Target, small ribosomal subunit protein uS8 (possibly one domain of it): MNLSDPVANMLTSIRNANMRGYKTVIFPYSVFKWQICKKLVGNNFLSQCWYDDKNRNIKVDIKYANQNSRIHQIKKISKPSQHIHWQVAELKKNCRGRGFYFISTPFGLLTHREALAKNQGGKIIFFIS
Starting binder, a 75-residue minibinder: DIKKEMEKPINLLEKLVKKGKFTLEDLENMAIYFKLHYPEHKKFYEIMEKYEKNLNDESKKELVKELKEELEKVQ

Folding the sequences together gives this model.
Amino acid sequence: MNLSDPVANMLTSIRNANMRGYKTVIFPYSVFKWQICKKLVGNNFLSQCWYDDKNRNIKVDIKYANQNSRIHQIKKISKPSQHIHWQVAELKKNCRGRGFYFISTPFGLLTHREALAKNQGGKIIFFIS
Amino acid sequence: DIKKEMEKPINLLEKLVKKGKFTLEDLENMAIYFKLHYPEHKKFYEIMEKYEKNLNDESKKELVKELKEELEKVQ
């Protein structure tokens, strides 16, 4: 088993639920996971997310339209053993096509388009399309 | 060189405070950033979380001073 990567574990849970057509996914809370979930709701990949304070869990609902979700691919980019950092020039070069790269920056977790608008690079966390 | 890596966002914070453009949301995001990327240097995000309780023009200046002092302690 690789080093612990709680974000990768969350993303795998969402990927597996999406492939199986499940609506709700539950995983342990962290502030960073919560940031990710809120961004995924804001970008219409998840319909909603909740914090279950009693159990310290996040619950998310995958957004489905006509029994099809908007999620086609989820890929963790940076790993505990390999941190991928892109500056603005690399964002412009590498972030082409459909989908969203999510970047950890001092301004928070941003999509590649938000990061470009702020002229800010950062650590590439994951991709979702 | 972890000191130089932490210096960049702290200098950005100082610049925003001087321009009057530093918000509570910016502070909350920066604390999460430090907790994620520099967990072994917990005094930085603890300082930031302390100032989240009462962020005003006076305390923003104190925040910058305290973060820079802590940065000078890093090897």

The target site is formed by a loop carrying Pro106 and Phe107, the neighbouring strand residues Ser104, Thr105, Gly108 and Lys123, and a helix presenting Val31, Phe32 and Gln35. The starting binder covers it with two helices. From helix 1, binder Pro9 lies against Pro106 and Leu12 against Phe107. Helix 2 supplies most of the rest: Asn29 hydrogen-bonds to Gln35 and to the backbone of Phe107, Met30 rests on Pro106, Ile32 meets Val31 and Gln35, Tyr33 covers Ser104 to Pro106, Leu36 sits on Phe32, and His37 hydrogen-bonds to Ser104 while lying against Lys123.

Every structure and every binding outcome described here is the output of a structure prediction model, not a laboratory measurement. Each round tests one or two swaps on the template, the best design so far, and a swap joins the template only when the prediction improves.

Round 1 pairs L12V with L16F, both in helix 1. The combination is predicted to be deleterious, and the template is unchanged. Leu12 lies against target Phe107, and Leu16, one helical turn further on, only grazes it. With Val12 and Phe16 in place, the model no longer settles on a dependable placement, so no new contacts can be read. One side chain shrinks while the other grows, which may upset the fit around Phe107, but the round cannot say which swap matters.

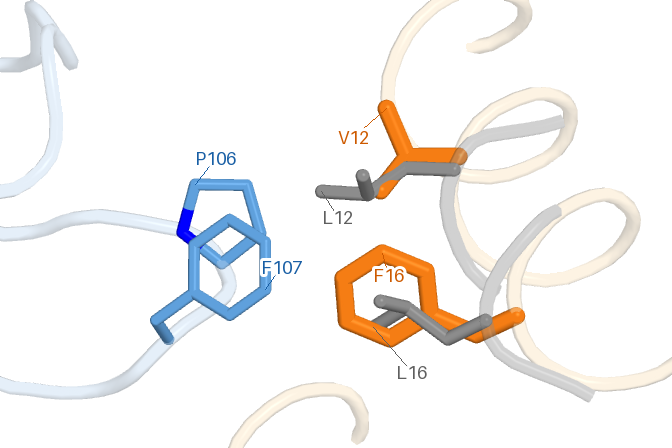
L12V and L16F in close-up, with the old side chains in gray, the new ones in orange, and the target's Pro106 and Phe107 in blue. Only one of the repeated predictions is pictured each time, with dashes for its possible hydrogen bonds; the description keeps to bonds found in a majority of the models.

Round 2 joins D26S to L36R, both in helix 2. The pair is predicted to be neutral, so the template stands. At position 26, Asp and Ser alike make only marginal contact with target Pro106. At position 36, Arg keeps Leu's contact with Phe32 but brings its positive charge close to Lys76 of the target. Elsewhere, binder Glu5 gains a salt bridge with Lys123. That attraction and the repulsion near Lys76 may roughly cancel.

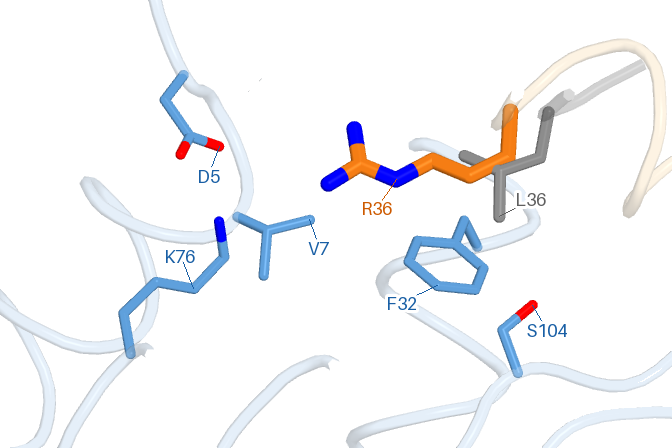
L36R in close-up, with the target's Asp5, Val7, Phe32, Lys76 and Ser104.

Round 3 is a single swap, H37E, near the middle of helix 2. It makes no real difference in the prediction, and His37 stays in the template. His37 hydrogen-bonds to target Ser104 and lies against Lys123. Glu37 gives up the hydrogen bond, keeps the contact with Lys123 and adds a salt bridge to it. An acid suits a lysine, but here the gain seems only to pay for the lost hydrogen bond.

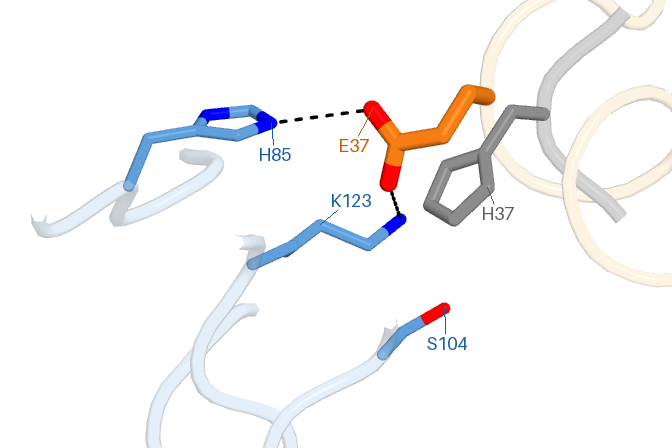
H37E in close-up, with the target's His85, Ser104 and Lys123.

Round 4 changes the same stretch of helix 2 with L36E and H37F together. The pair comes out far ahead in the prediction, and both swaps enter the template. Glu36 still lies against target Phe32, as Leu36 did. Phe37 loses the hydrogen bond to Ser104 but reaches across His83, Ser104, Lys123 and Ile125. Three contacts also appear elsewhere: a Glu5 salt bridge with Lys123, a backbone-to-backbone hydrogen bond between Met30 and Pro106, and packing of Tyr33 on Lys123. The broad nonpolar ring of Phe37 probably helps by covering more surface, though the round does not separate its effect from that of Glu36.

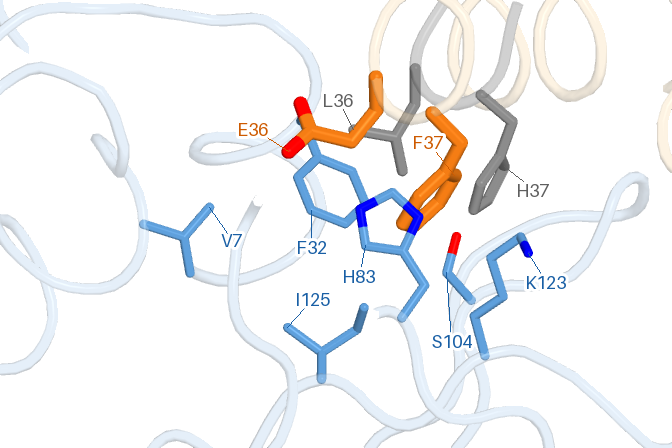
H37F and L36E in close-up, with the target's Val7, Phe32, His83, Ser104, Lys123 and Ile125.

Round 5 tests I32M, in the part of helix 2 that faces the target's helix. This swap is predicted to be strongly deleterious and is not kept. Ile32 nestles against Val31, Phe32 and Gln35 of the target, whereas the Met32 variant has no placement the model trusts. Both side chains are nonpolar, so the difference more likely lies in shape: methionine is longer, more flexible and unbranched.

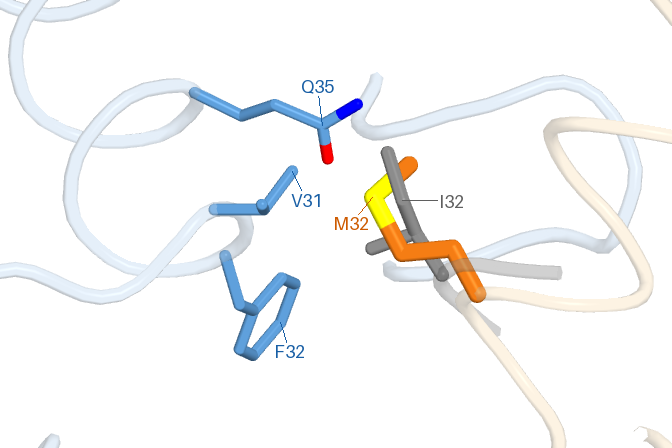
I32M in close-up, with the target's Val31, Phe32 and Gln35.

Round 6 makes the swap P9V in helix 1. It is predicted to be beneficial, and Val9 joins the template. Proline and valine both lie against target Pro106, so the listed contacts do not explain the gain. The cause may be inside the binder, since valine, unlike proline, has a backbone NH that can take part in helix hydrogen bonding.

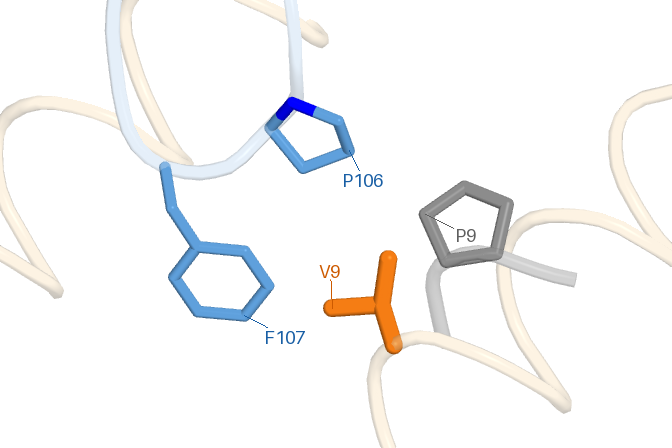
P9V in close-up, with the target's Pro106 and Phe107.

Round 7 combines V9F in helix 1 with E36D in helix 2. Together they fall far behind in the prediction, and the template keeps Val9 and Glu36. Before the change, Val9 rests on target Pro106 and Glu36 on Phe32; afterwards neither contact can be read with confidence. Phenylalanine is much bulkier than valine, and aspartate is shorter than glutamate. Either change of size could be at fault, and the round does not tell them apart.

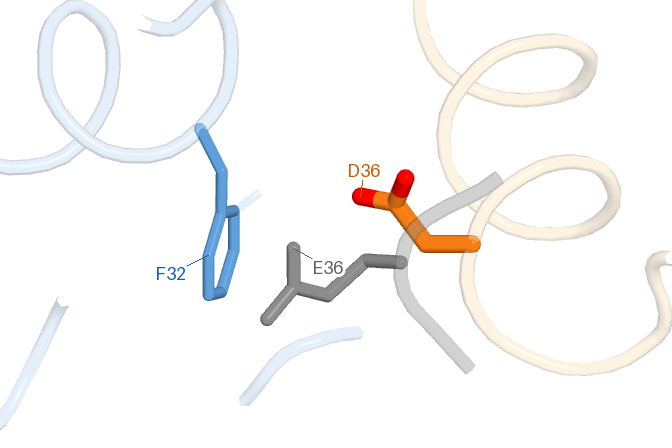
E36D in close-up, with the target's Phe32.

Round 8 tries I2V, near the start of helix 1. The outcome is predicted to be neutral, and Ile2 remains. Neither side chain has a lasting contact with the target, so a small trim between two nonpolar residues would be expected to matter little. The contact between binder Phe37 and target Phe32 drops out in this model, without a visible effect on the ranking.

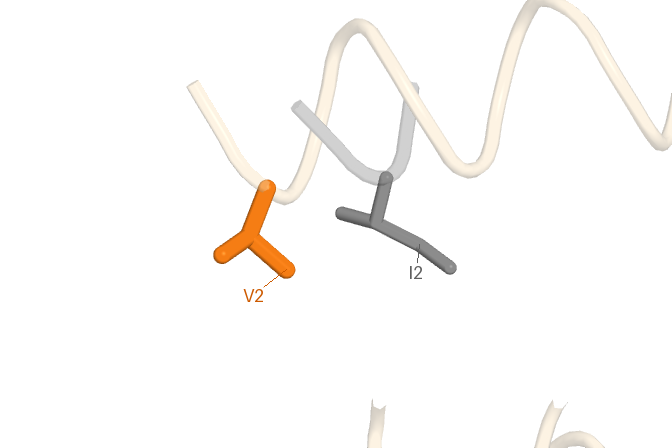
I2V in close-up, where no target residue is close enough to be drawn.

Round 9 places a histidine in helix 2 with M30H. The swap comes out ahead in the prediction and is carried forward. Met30 has a backbone-to-backbone hydrogen bond with target Pro106 and packs against Phe107. His30 retains both, adds a side-chain hydrogen bond to the backbone of Pro106, and touches the Pro106 side chain as well. The Phe37 contact with Phe32 is lost again. Histidine probably suits this loop because its ring can pack and hydrogen-bond at once.

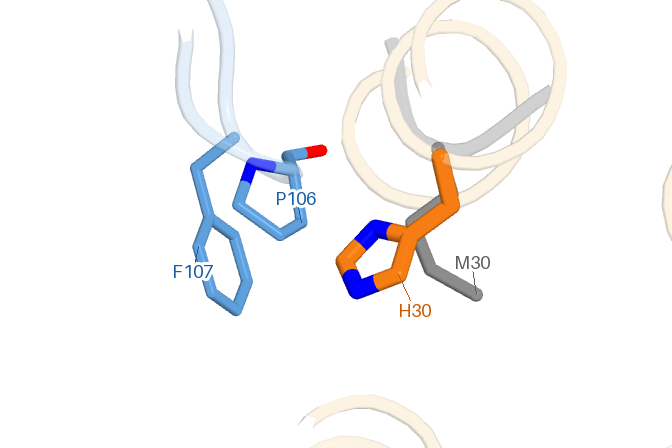
M30H in close-up, with the target's Pro106 and Phe107.

Round 10 brings two aromatic residues into helix 2, D26Y and I32F. The pair is predicted to be strongly deleterious, and the template is unchanged. In the template, Asp26 packs against target Phe107, and Ile32 against Val31, Phe32 and Gln35. The variant yields no reliable pose. The bulk of Phe32 may not fit where Ile32 sits, which would agree with the poor showing of I32M, but D26Y could also contribute.

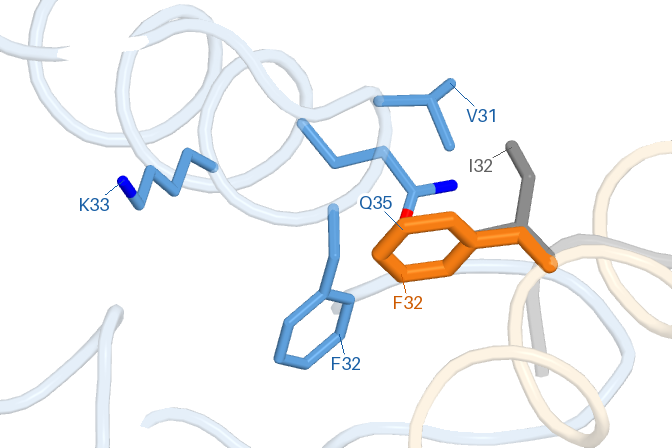
I32F in close-up, the variant laid onto the earlier design's pose, with the target's Val31, Phe32, Lys33 and Gln35.

Round 11 returns to helix 1 with L12V alone. It falls far behind in the prediction, so Leu12 stays. Leu12 packs against target Phe107, and with Val12 the model loses confidence in the pose altogether. Valine is also nonpolar but one carbon shorter, so it may not reach Phe107 as well. Unlike round 1, this test isolates the swap, and on this template it is harmful by itself.

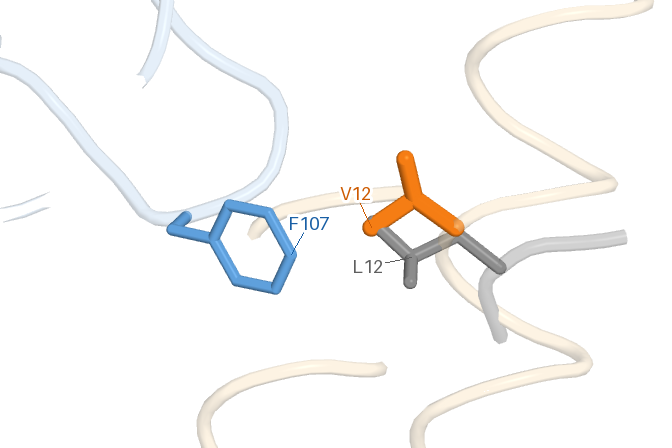
L12V in close-up, with the target's Phe107.

Round 12 couples L16A in helix 1 with M48F in helix 3. The pair is predicted to be beneficial, and both swaps join the template. Ala16 still touches target Phe107, as Leu16 does in the previous template. Phe22, in the loop between the binder's first two helices, now packs on Phe107 too, while Leu12 no longer does. Position 48 has no steady contact with the target before or after. The smaller alanine may leave room for Phe22, but the share of the gain owed to M48F is unknown.

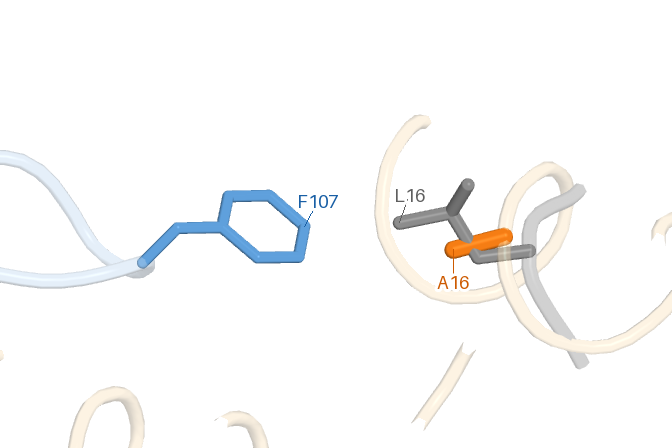
L16A in close-up, with the target's Phe107.

Round 13 alters two neighbours in helix 2, E36I and F37A. The result is predicted to be strongly deleterious, and neither swap is kept. Ile36 still packs on target Phe32, and its backbone hydrogen-bonds to Lys123. Ala37 loses the contacts Phe37 has with His83, Ser104, Lys123 and Ile125, leaving a backbone hydrogen bond to His85. The whole pose shifts, and the Glu5 salt bridge disappears along with the Phe22 and Asp26 contacts on Phe107. Alanine is probably too small to replace the ring, although E36I may share the blame.

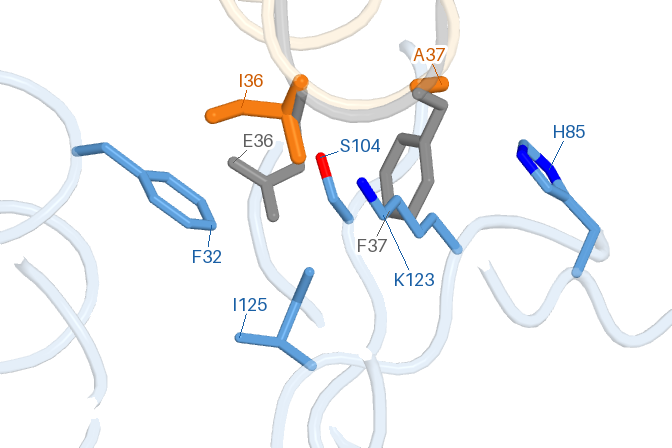
F37A and E36I in close-up, the old binder laid onto the new pose, with the target's Phe32, His85, Ser104, Lys123 and Ile125.

Round 14 changes position 36 alone, with E36V. The variant ranks far behind in the prediction, and Glu36 is retained. Glu36 lies against target Phe32; with Val36 the model offers no pose worth reading. Valine is shorter and uncharged, and the loss of the negative charge may be what counts.

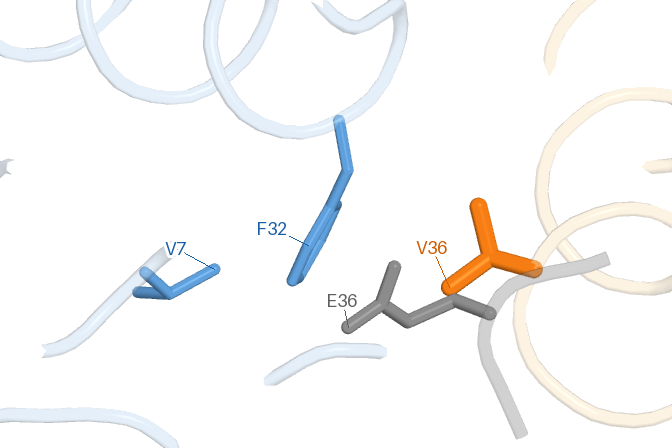
E36V in close-up, with the target's Val7 and Phe32.

Round 15 tests E36L, which restores the starting design's residue at this position. It is predicted to be strongly deleterious on the present template, which does not change. Leu36 packs on target Phe32 just as Glu36 does, and the only listed loss is the contact between Ile32 and Gln35. So small a difference does not account for so large a drop. The missing charge is again a possible reason.

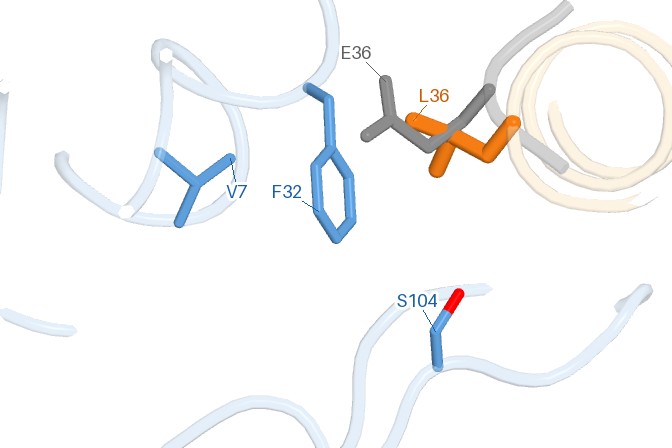
E36L in close-up, with the target's Val7, Phe32 and Ser104.

Round 16 puts an aromatic residue at the same place, E36Y. This too is predicted to be strongly deleterious, and the template keeps its glutamate. Tyr36 gains a great deal on paper: hydrogen bonds to target Asp5 and Lys76, and packing on Asp5, Val7, Phe32, Pro80 and Ile125. Leu12 touches Phe107 again, Tyr33 hydrogen-bonds to Lys123, and the backbone of Phe37 hydrogen-bonds to His83. In return, Phe22 and Asp26 both lose Phe107. The bulky ring may disturb the fit elsewhere; in any case, more contacts do not bring a better prediction.

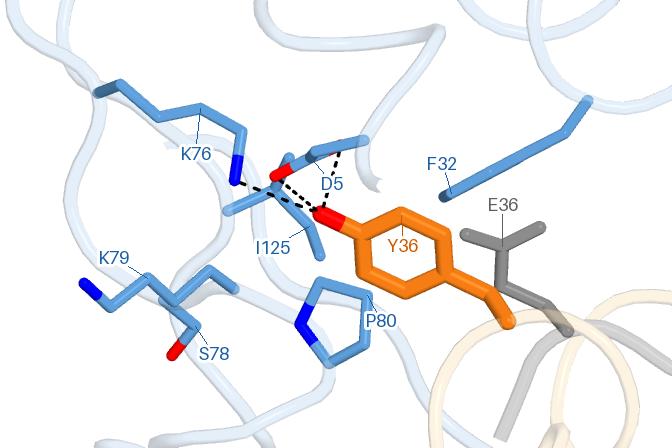
E36Y in close-up, with the target's Asp5, Phe32, Lys76, Ser78, Lys79, Pro80 and Ile125.

Round 17 examines N29Y in helix 2. The swap comes out far behind in the prediction, and Asn29 stays. Asn29 hydrogen-bonds to target Gln35 and to the backbone of Phe107, and packs on Phe107 and Gly108. None of this can be read with confidence once Tyr29 is in place. Tyrosine is much larger and lacks the amide group, so it is a poor stand-in for a small polar side chain.

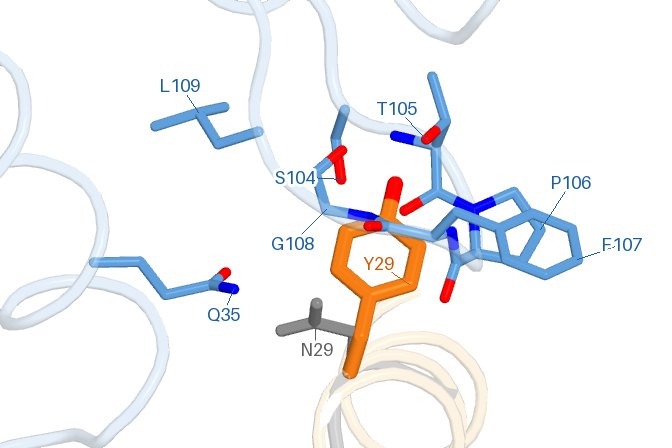
N29Y in close-up, the variant laid onto the earlier design's pose, with the target's Gln35, Ser104, Thr105, Pro106, Phe107, Gly108 and Leu109.

The best design overall is the template from round 12, which carries P9V, L16A, M30H, L36E, H37F and M48F and is predicted to be far better than the start: DIKKEMEKVINLLEKAVKKGKFTLEDLENHAIYFKEFYPEHKKFYEIFEKYEKNLNDESKKELVKELKEELEKVQ

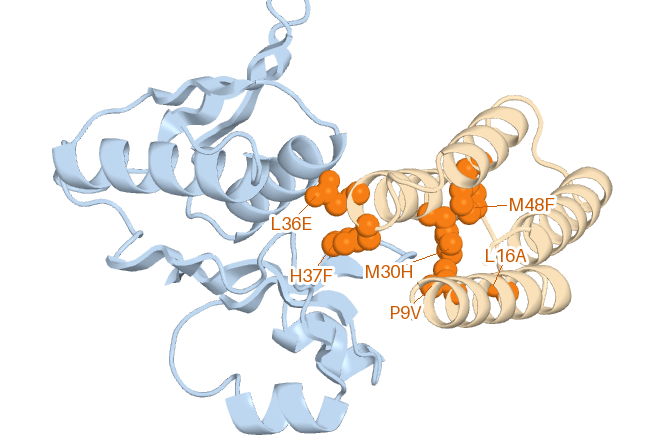
The whole final complex, with the target in pale blue, the binder in pale orange, and the side chains that differ from the start as orange spheres.

What the predictions favor is a binder whose second helix does most of the work, with the first helix closing over the Pro106–Phe107 loop. Position 29 favors asparagine, small and able to hydrogen-bond to Gln35 and the Phe107 backbone; tyrosine is the only alternative tried. Position 30 favors histidine over methionine, combining packing with a hydrogen bond to the loop backbone. Position 32 favors isoleucine against Val31, Phe32 and Gln35: methionine fails alone, and phenylalanine fails alongside D26Y.

Position 36 favors glutamate in the improved template, where valine, leucine and tyrosine each fail alone. This preference may depend on context, because leucine serves in the starting design and arginine is neutral there alongside D26S. Position 37 appears to want a broad aromatic side chain over His83, Ser104, Lys123 and Ile125, but phenylalanine is never tested apart from a change at position 36. Glutamate there is merely neutral in the starting design.

In helix 1, position 12 favors leucine over valine, even though the final model lists no contact between Leu12 and the target. Position 9 favors valine over proline against Pro106; phenylalanine fails there only in company with E36D. A small residue at position 16 goes with a gain, shared with M48F. Glu5 facing Lys123 and Phe22 on Phe107 complete the predicted interface, though neither is itself varied.

The predictions advise against swapping out Ile32 or Asn29, against an uncharged side chain at position 36 once the rest of this interface is in place, and against judging a variant by its number of contacts alone.